User: The target is Proteasome assembly chaperone 3 from Oomycota.

Target sequence: MISSALQTKKEQKNINGIPTNVAVSVFADRVFIVVTQLGTLGTLVEAHQKNSLGGKLQPEIHVRLGRRDDPLLLVYARQFLEHFGVSLGLPILVAIGLKDRSSGTFAAVMESVKRLLGQVQSEAVEQ

Starting nanobody, numbered sequentially: QVQLVESGGGLVQAGGSLRLSCAASGFTGIIISMRWYRQAPGKEREWVAAINAAGGYTYYADSVKGRFTISRDNAKNTVYLQMNSLKPEDTAVYYCNVYGASLSNKLVEYWGQGTQVTVSA

Predicted structure:
């Protein structure tokens, strides 16, 4: 019965002059990612791909809390799933609050998440 | 000791089907996901499919979507890979992988020894 984060890595950096907090936590049932420039958690978006009855082949992106009409946040969630969640076999839950909506910020955030998740995975014990 | 034993590989003609099985035993922690990888001669090992242990979420590499189906028998800690519409480029050694956490909440990863799949033209 594990209900807490197994491993968390986090950092704060300035992206285009804006203080940005990024955290990546691996849980037994999901990867939780926080990206905030607002000091709040912002919108909570879930991304998963499920092959149940009938075989679903496309990602499902659902806003769990917050803004439901912001396609940029859905893009972030989809990209996190595709780049990070699928090979781990885990859905993504992301809390995202952006001030800067530019593609440069998106690229910097993707690189930050990639780095932090790599740190989480490098501490895994192979057996 | 944790052991992963793959079975079900073999020789099949293009367009055919195979079902791989991987039985996991001896694991004392929590299984997060069970995954299939493959390695063709002269290439790096590549991820193929994954299934989440808790929620049944499944994930596939683009090269196999629509053709392969991963499934799990939770009672037996066994994962399956149903491979349909096989192509010569699917020829590889297929490896089972368990990604999980130990009783001390450390991330762990286990590999099977692999089973050969050969798809002839």
């Amino acid at each position: 019965m594990i209900s807490s984060a197994l491993q968390t890595k986090k950092e704060q950096k300035n992206i285009n002059g804006i203080p940005t907090n990024v955290a990546v936590s691996v849980f037994a049932d999901r990867v939780f990612i926080v990206v905030t420039q607002l000091g709040t958690l912002g919108t909570l978006v879930e991304a998963h791909q499920k092959n149940s009855l009938g075989g679903k082949l496309q990602p499902e992106i659902h806003v769990r809390l917050g803004r439901r009409d912001d396609p940029l946040l859905l893009v972030y969630a989809r990209q996190f799933l595709e780049h990070f969640g699928v090979s781990l076999g885990l859905p993504i839950l992301v809390a995202i609050g952006l001030k800067d909506r530019s593609s440069g910020t998106f690229a910097a955030v993707m690189e930050s998440v990639k780095r932090l998740l790599g740190q989480v995975q490098s501490e895994a014990v192979e057996q | 000791q944790v052991q992963l034993v793959e079975s079900g590989g073999g020789l099949v003609q293009a367009g055919g089907s195979l079902r791989l099985s991987c039985a996991a035993s001896g694991f004392t922690g929590i299984i997060i996901s069970m995954r299939w990888y493959r390695q063709a001669p002269g290439k790096e090992r590549e991820w193929v499919a994954a299934i989440n242990a808790a929620g049944g979420y499944t994930y596939y590499a683009d090269s196999v979507k629509g053709r392969f189906t991963i499934s799990r028998d939770n009672a037996k800690n066994t994962v399956y890979l149903q491979m349909n519409s096989l192509k010569p480029e699917d020829t590889a050694v297929y490896y089972c992988n368990v990604y999980g956490a130990s009783l001390s909440n450390k991330l762990v990863e286990y590999w099977g020894q692999g089973t050969q799949v050969t798809v002839s033209a």

Expert: All structures and binding outcomes here are computed predictions, not assay measurements.

User: What does Y59V/Y99N do to the nanobody?

Expert: Tyr59 in CDR2 contacts target Gln49, Val86 and Gly89 and hydrogen-bonds to the Leu90 backbone; Tyr99 in CDR3 rests on target Leu88. Predicted binding is greatly reduced. No reliable pose emerges, possibly because smaller side chains leave this largely nonpolar patch uncovered.

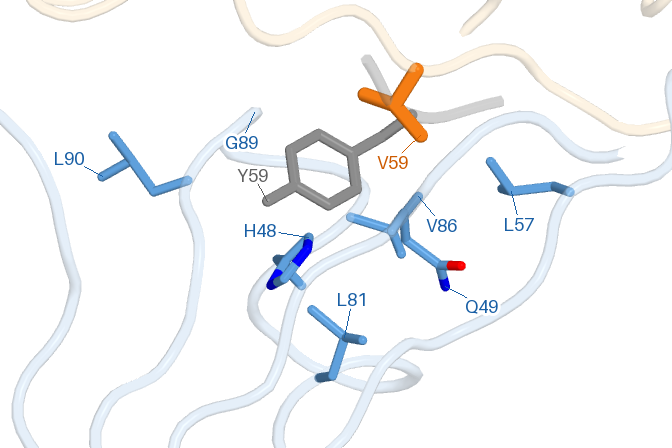
Y59V near target Gln49, Val86 and Gly89, with the old side chain gray, the new orange and target residues blue. Only one of the repeated predictions is pictured each time, with dashes for its possible hydrogen bonds; the text goes by what most predictions agree on, which may be fewer bonds.

User: What about G56D/L107W?

Expert: Gly56 in CDR2 grazes target Lys50 and Asn51; Leu107 in CDR3 contacts target Leu6 and Ala124 and pairs backbones with Val125. The mutant scores below the parent sequence. Its placement is uncertain, but tryptophan may be too bulky here.

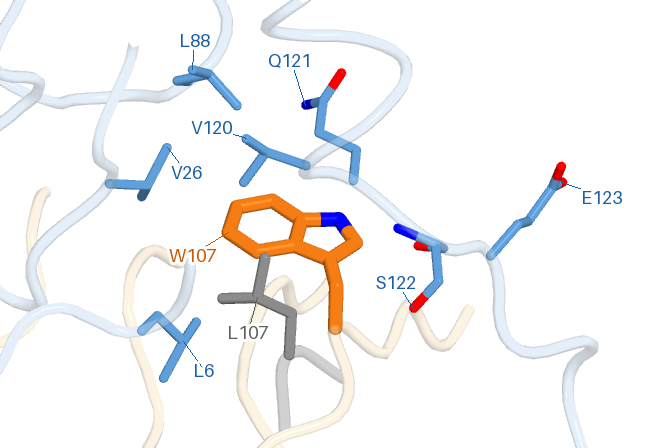
L107W near target Leu6, Val26 and Val120.

User: And Y57P/N105T?

Expert: Tyr57 in CDR2 lies against target His48 and Pro91, and Asn105 in CDR3 against target Leu6. Predicted affinity decreases. There is no dependable pose, though proline's restricted backbone could distort CDR2.

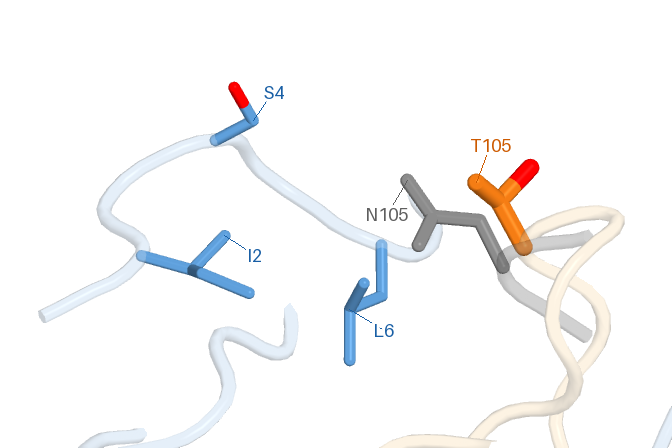
N105T near target Ile2, Ser4 and Leu6.

User: How does G55D/L107F fare?

Expert: Gly55 in CDR2 has no lasting contact, while Leu107 meets target Leu6, Ala124 and Val125. The pair is predicted to diminish binding. The geometry is unresolved; either the added charge or the rigid ring could be responsible.

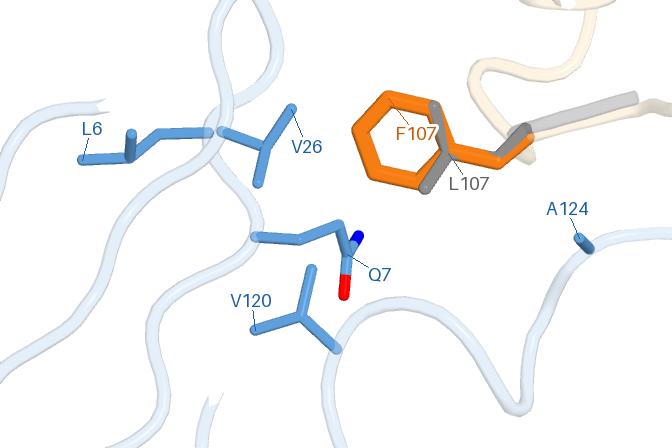
L107F near target Leu6, Val26 and Ala124.

User: What happens with A50N/Y57M?

Expert: Ala50 in CDR2 brushes target Val86 and Gly89, and Tyr57 contacts target His48 and Pro91. This mutant comes out behind in the prediction. It has no settled pose; perhaps polar asparagine fits poorly in alanine's small space.

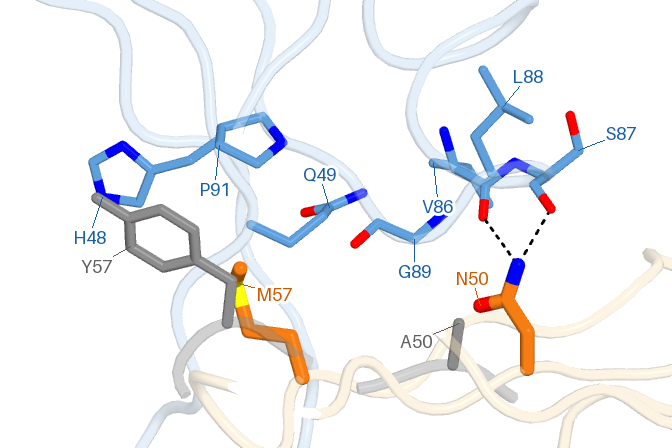
A50N/Y57M near target His48, Val86, Gly89 and Pro91.

User: And I32V/S33D, in CDR1?

Expert: Ile32 nestles among target Leu6, Ala28 and Leu90; Ser33 touches target Gly89 and hydrogen-bonds to the Leu88 backbone. Predicted affinity decreases sharply, with no trustworthy pose. Aspartate may bury a charge where a neutral hydroxyl fits, and valine offers less nonpolar surface.

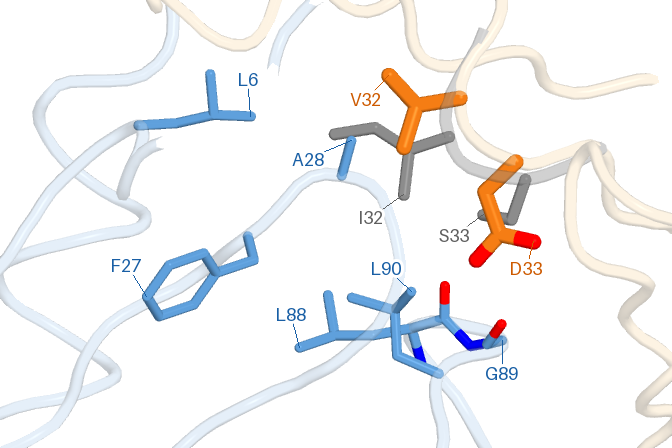
I32V/S33D laid onto the parent sequence's pose, near target Leu6, Ala28 and Leu88.

User: What about V108F/E109I, in CDR3?

Expert: Val108 skims target Val125 and Gln127. Glu109 forms backbone hydrogen bonds with both, but sits near the negatively charged target Glu126. Predicted binding is greatly improved, and this becomes the parent sequence. Ile109 keeps the backbone pairing and contacts target Ala124 and Glu126, Phe108 rests on target Val125, and binder Tyr99 gains a hydrogen bond to target Gln121. Relieved charge repulsion and added packing are plausible causes, though neither change is tested alone.

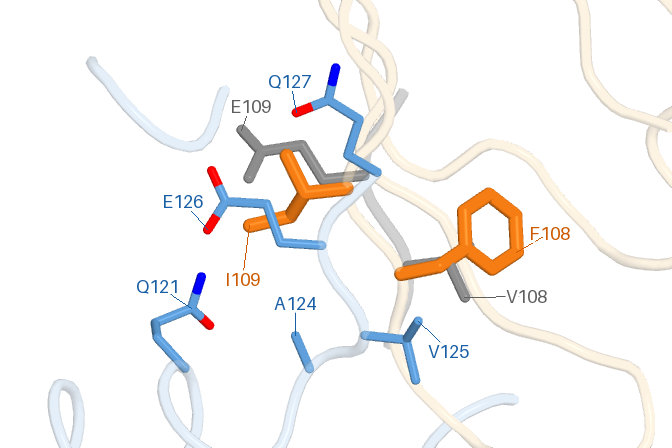
V108F/E109I near target Ala124, Val125, Glu126 and Gln127.

User: How does Y99F/N105G compare?

Expert: Tyr99 now contacts target Val26 and Leu88 besides bonding to Gln121; Asn105 lightly touches target Ser4 through Gln7. The mutant scores below the parent sequence. Phe99 keeps the nonpolar contacts but loses target Gln121, Gly105 only grazes target Leu6, and binder Thr58 loses a hydrogen bond to target Asn51. Which loss matters is unclear.

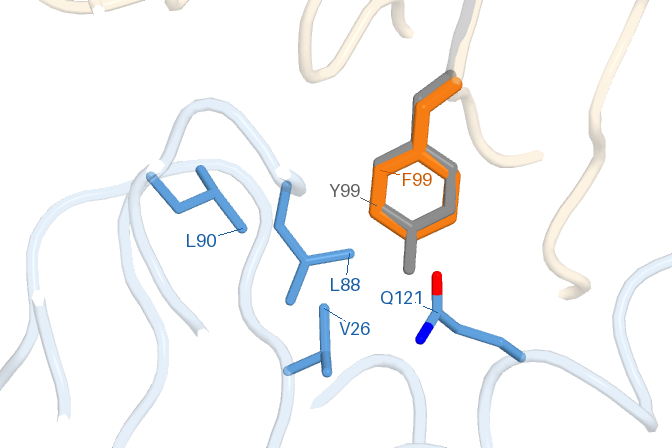
Y99F near target Val26, Leu88 and Gln121.

User: And L107V/I109Q?

Expert: Leu107 contacts target Gln7 and Ala124, Ile109 contacts target Ala124 and Glu126, and both pair with the target's backbone. The changes are predicted to diminish binding severely. No clear pose forms, suggesting that the pairing needs well-fitted nonpolar side chains for support.

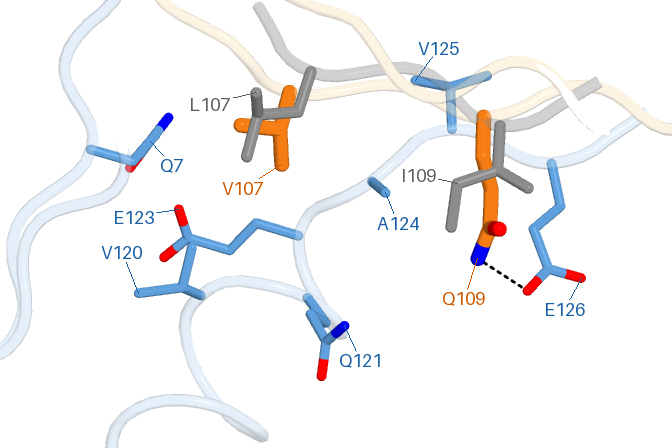
L107V/I109Q near target Gln7, Ala124 and Glu126.

User: What does R35S/Y99S do?

Expert: Arg35 in CDR1 hydrogen-bonds to the target's Ser87 backbone and touches Leu88; Tyr99 meets target Val26, Leu88 and Gln121. Predicted affinity decreases steeply, and placement becomes unreliable. The serines are probably too short to cover target Leu88.

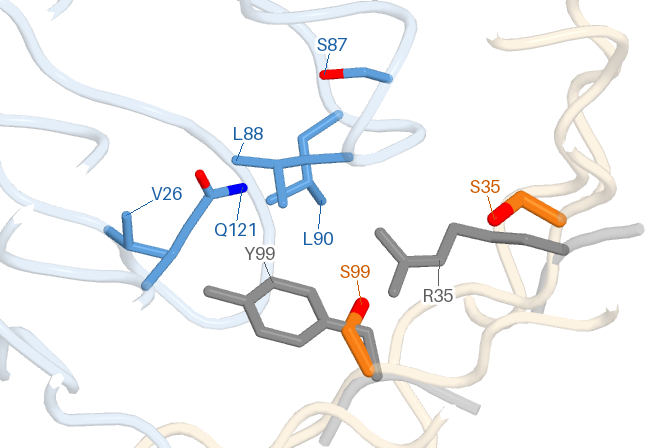
R35S/Y99S near target Val26, Ser87 and Leu88.

User: What about N52W/F108Y?

Expert: Asn52 in CDR2 hydrogen-bonds to the target's Gly89 backbone, and Phe108 lies on target Val125. The mutant comes out far behind in the prediction. Its pose is undetermined, but tryptophan may crowd the target loop.

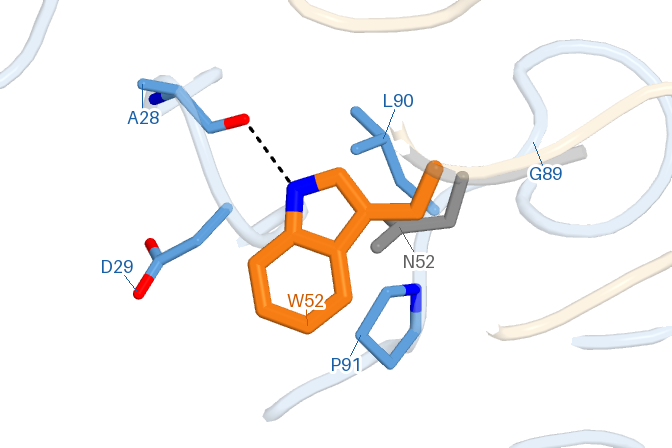
N52W near target Asp29, Gly89 and Pro91.

User: And G55Y/Y99F?

Expert: Gly55 has no stable partner, while Tyr99 contacts target Val26 and Leu88 and hydrogen-bonds to Gln121. Predicted affinity increases, making this the parent sequence. Tyr55 hydrogen-bonds to target Asp29 and Arg30 and lies against Asp29 and Pro91; Phe99 retains target Leu88. Since Y99F also appears in a mutant that falls behind, Tyr55's new foothold is the likelier cause, though it is not isolated.

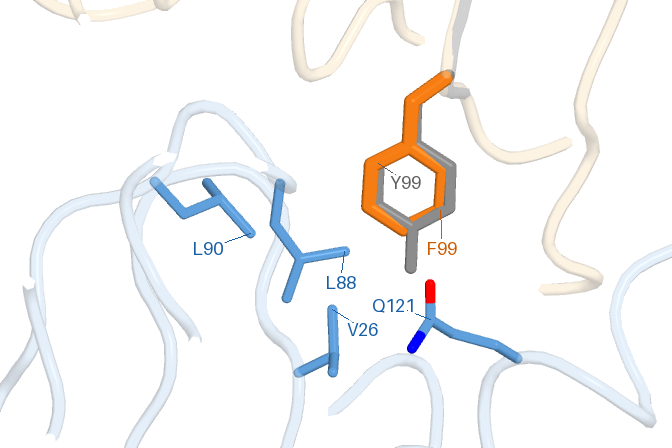
Y99F near target Val26, Leu88, Leu90 and Gln121.

User: How does I30Y/Y57Q fare?

Expert: Ile30 in CDR1 touches target Ala28, and Tyr57 meets target His48 and Pro91. Predicted binding is essentially unchanged, so the parent sequence stays. Tyr30 makes no persistent contact and Gln57 only brushes target His48, Gln49 and Pro91, suggesting that the old contacts contribute little.

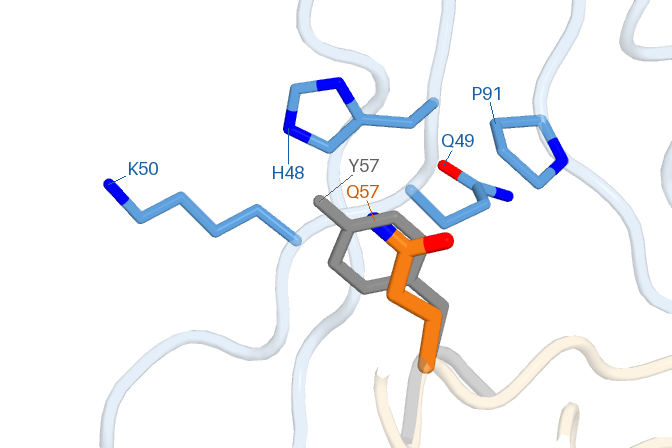
Y57Q near target His48, Gln49 and Pro91.

User: What happens with N52Y/L107M?

Expert: Asn52 bonds to target Gly89, while Leu107 meets target Leu6, Ala124 and Val125. Predicted binding is strongly reduced, without a credible pose. Another large ring at binder position 52 may clash, and flexible methionine may fit less snugly than leucine.

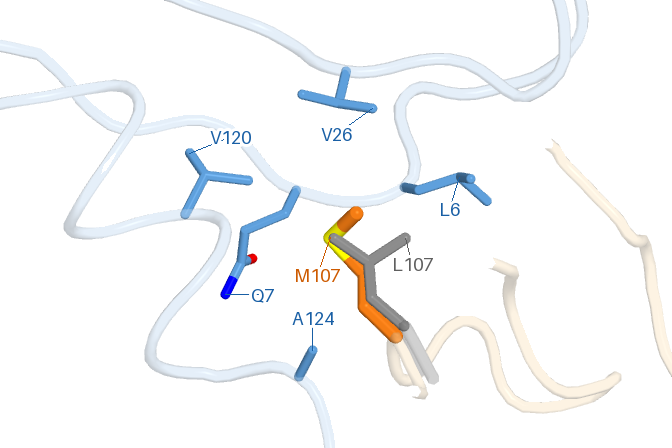
L107M near target Leu6, Gln7 and Ala124.

User: And N52S/F108I?

Expert: Asn52 bonds to the target's Gly89 backbone, and Phe108 contacts target Val125. The pair is predicted to boost binding and joins the parent sequence. Ser52 only grazes target Gly89, Ile108 contacts target Gln127, and binder Tyr59 settles against target Leu90. Binder Ile30 and Ile109 lose contact with target Ala28 and Glu126, respectively. These shifts do not clearly explain the gain, but small size at position 52 seems to matter more than its hydrogen bond.

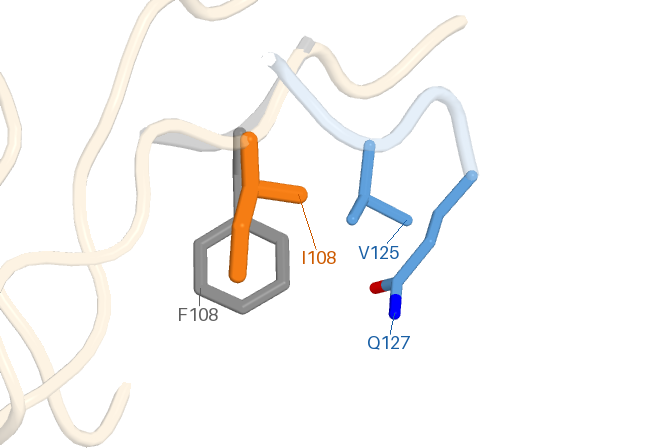
F108I near target Val125 and Gln127.

User: What about I32F/I109L?

Expert: Ile32 contacts target Leu6, Ala28 and Leu90; Ile109 touches target Ala124 and pairs with Val125 and Gln127. The mutant scores below the parent sequence. Phe32 shifts to target Val26, Phe27 and Ala28. Leu109 keeps the pairing but trades target Ala124 for Glu126, which loses its hydrogen bond to binder Trp111. Shape appears to count even among nonpolar side chains.

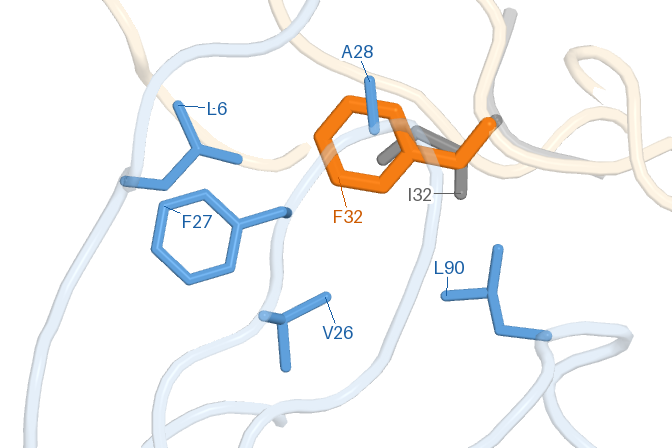
I32F near target Leu6, Val26, Phe27 and Ala28.

User: How does I32E/L107T compare?

Expert: Ile32 meets target Leu6, Ala28 and Leu90, and Leu107 meets target Leu6, Gln7, Ala124 and Val125. Predicted affinity decreases greatly. No convincing pose remains, probably because charged or polar groups suit the surface around target Leu6 poorly.

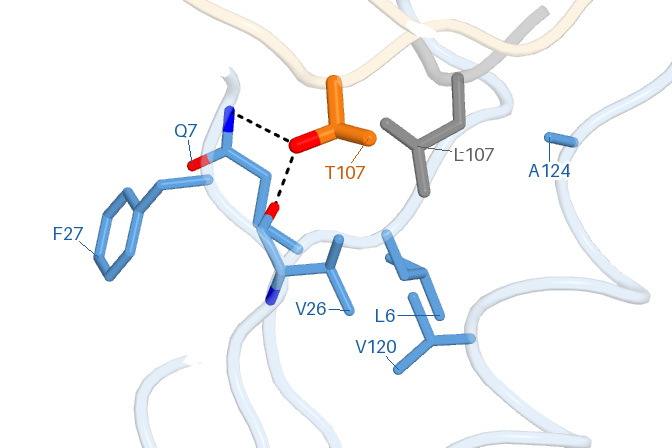
L107T near target Leu6, Gln7 and Ala124.

User: And S33L/T58R?

Expert: Ser33 bonds to the target's Leu88 backbone and touches Gly89; Thr58 in CDR2 hydrogen-bonds to target Asn51. This mutant scores far below the parent sequence. It cannot be placed reliably; the larger side chains may not fit where small hydroxyl-bearing ones do.

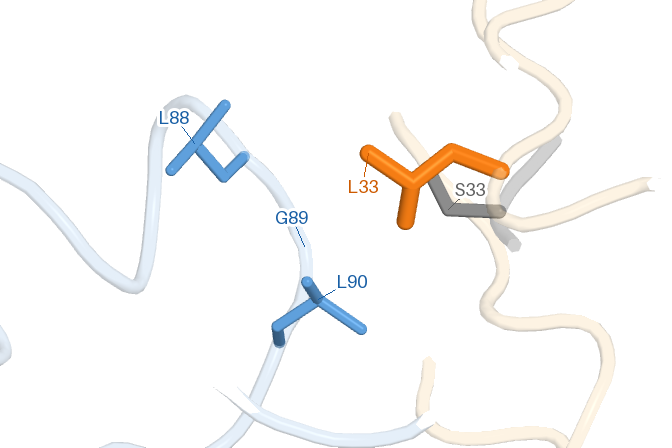
S33L near target Leu88, Gly89 and Leu90.

User: Which design is best overall, and what does this target want?

Expert: The best carries N52S/G55Y/Y99F/V108I/E109I, and its predicted binding is greatly improved over the start.

Final sequence: QVQLVESGGGLVQAGGSLRLSCAASGFTGIIISMRWYRQAPGKEREWVAAISAAYGYTYYADSVKGRFTISRDNAKNTVYLQMNSLKPEDTAVYYCNVFGASLSNKLIIYWGQGTQVTVSA

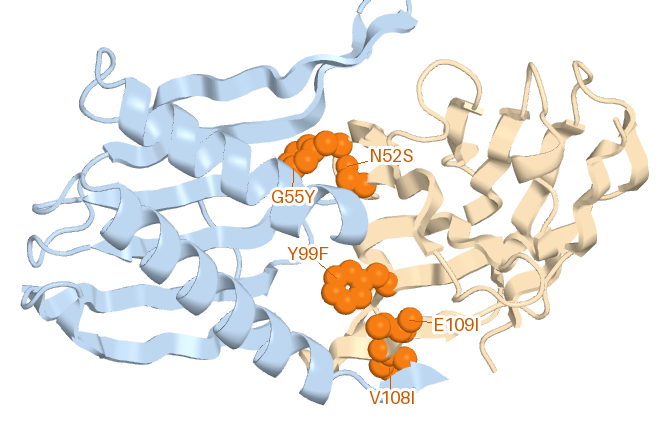
The final complex, with the target pale blue, the binder pale orange and side chains that differ from the start as orange spheres.

The predictions favor a CDR3 that pairs backbones with target Val125 and Gln127, supported by binder Leu107, Ile108 and Ile109. They favor binder Ile32 against target Leu6, and aromatic rings at binder positions 59 and 99 over target Val86 to Leu90, where binder Ser33 and Arg35 supply hydrogen bonds to the backbone. In CDR2, they favor a small residue at 52 and a tyrosine at 55 reaching target Asp29 and Arg30.

They disfavor bulk at binder positions 33 and 52, polar replacements at 32 and 107, small residues at 99, and negative charge beside target Glu126. Because every mutant combines changes, these preferences for individual positions remain inferences.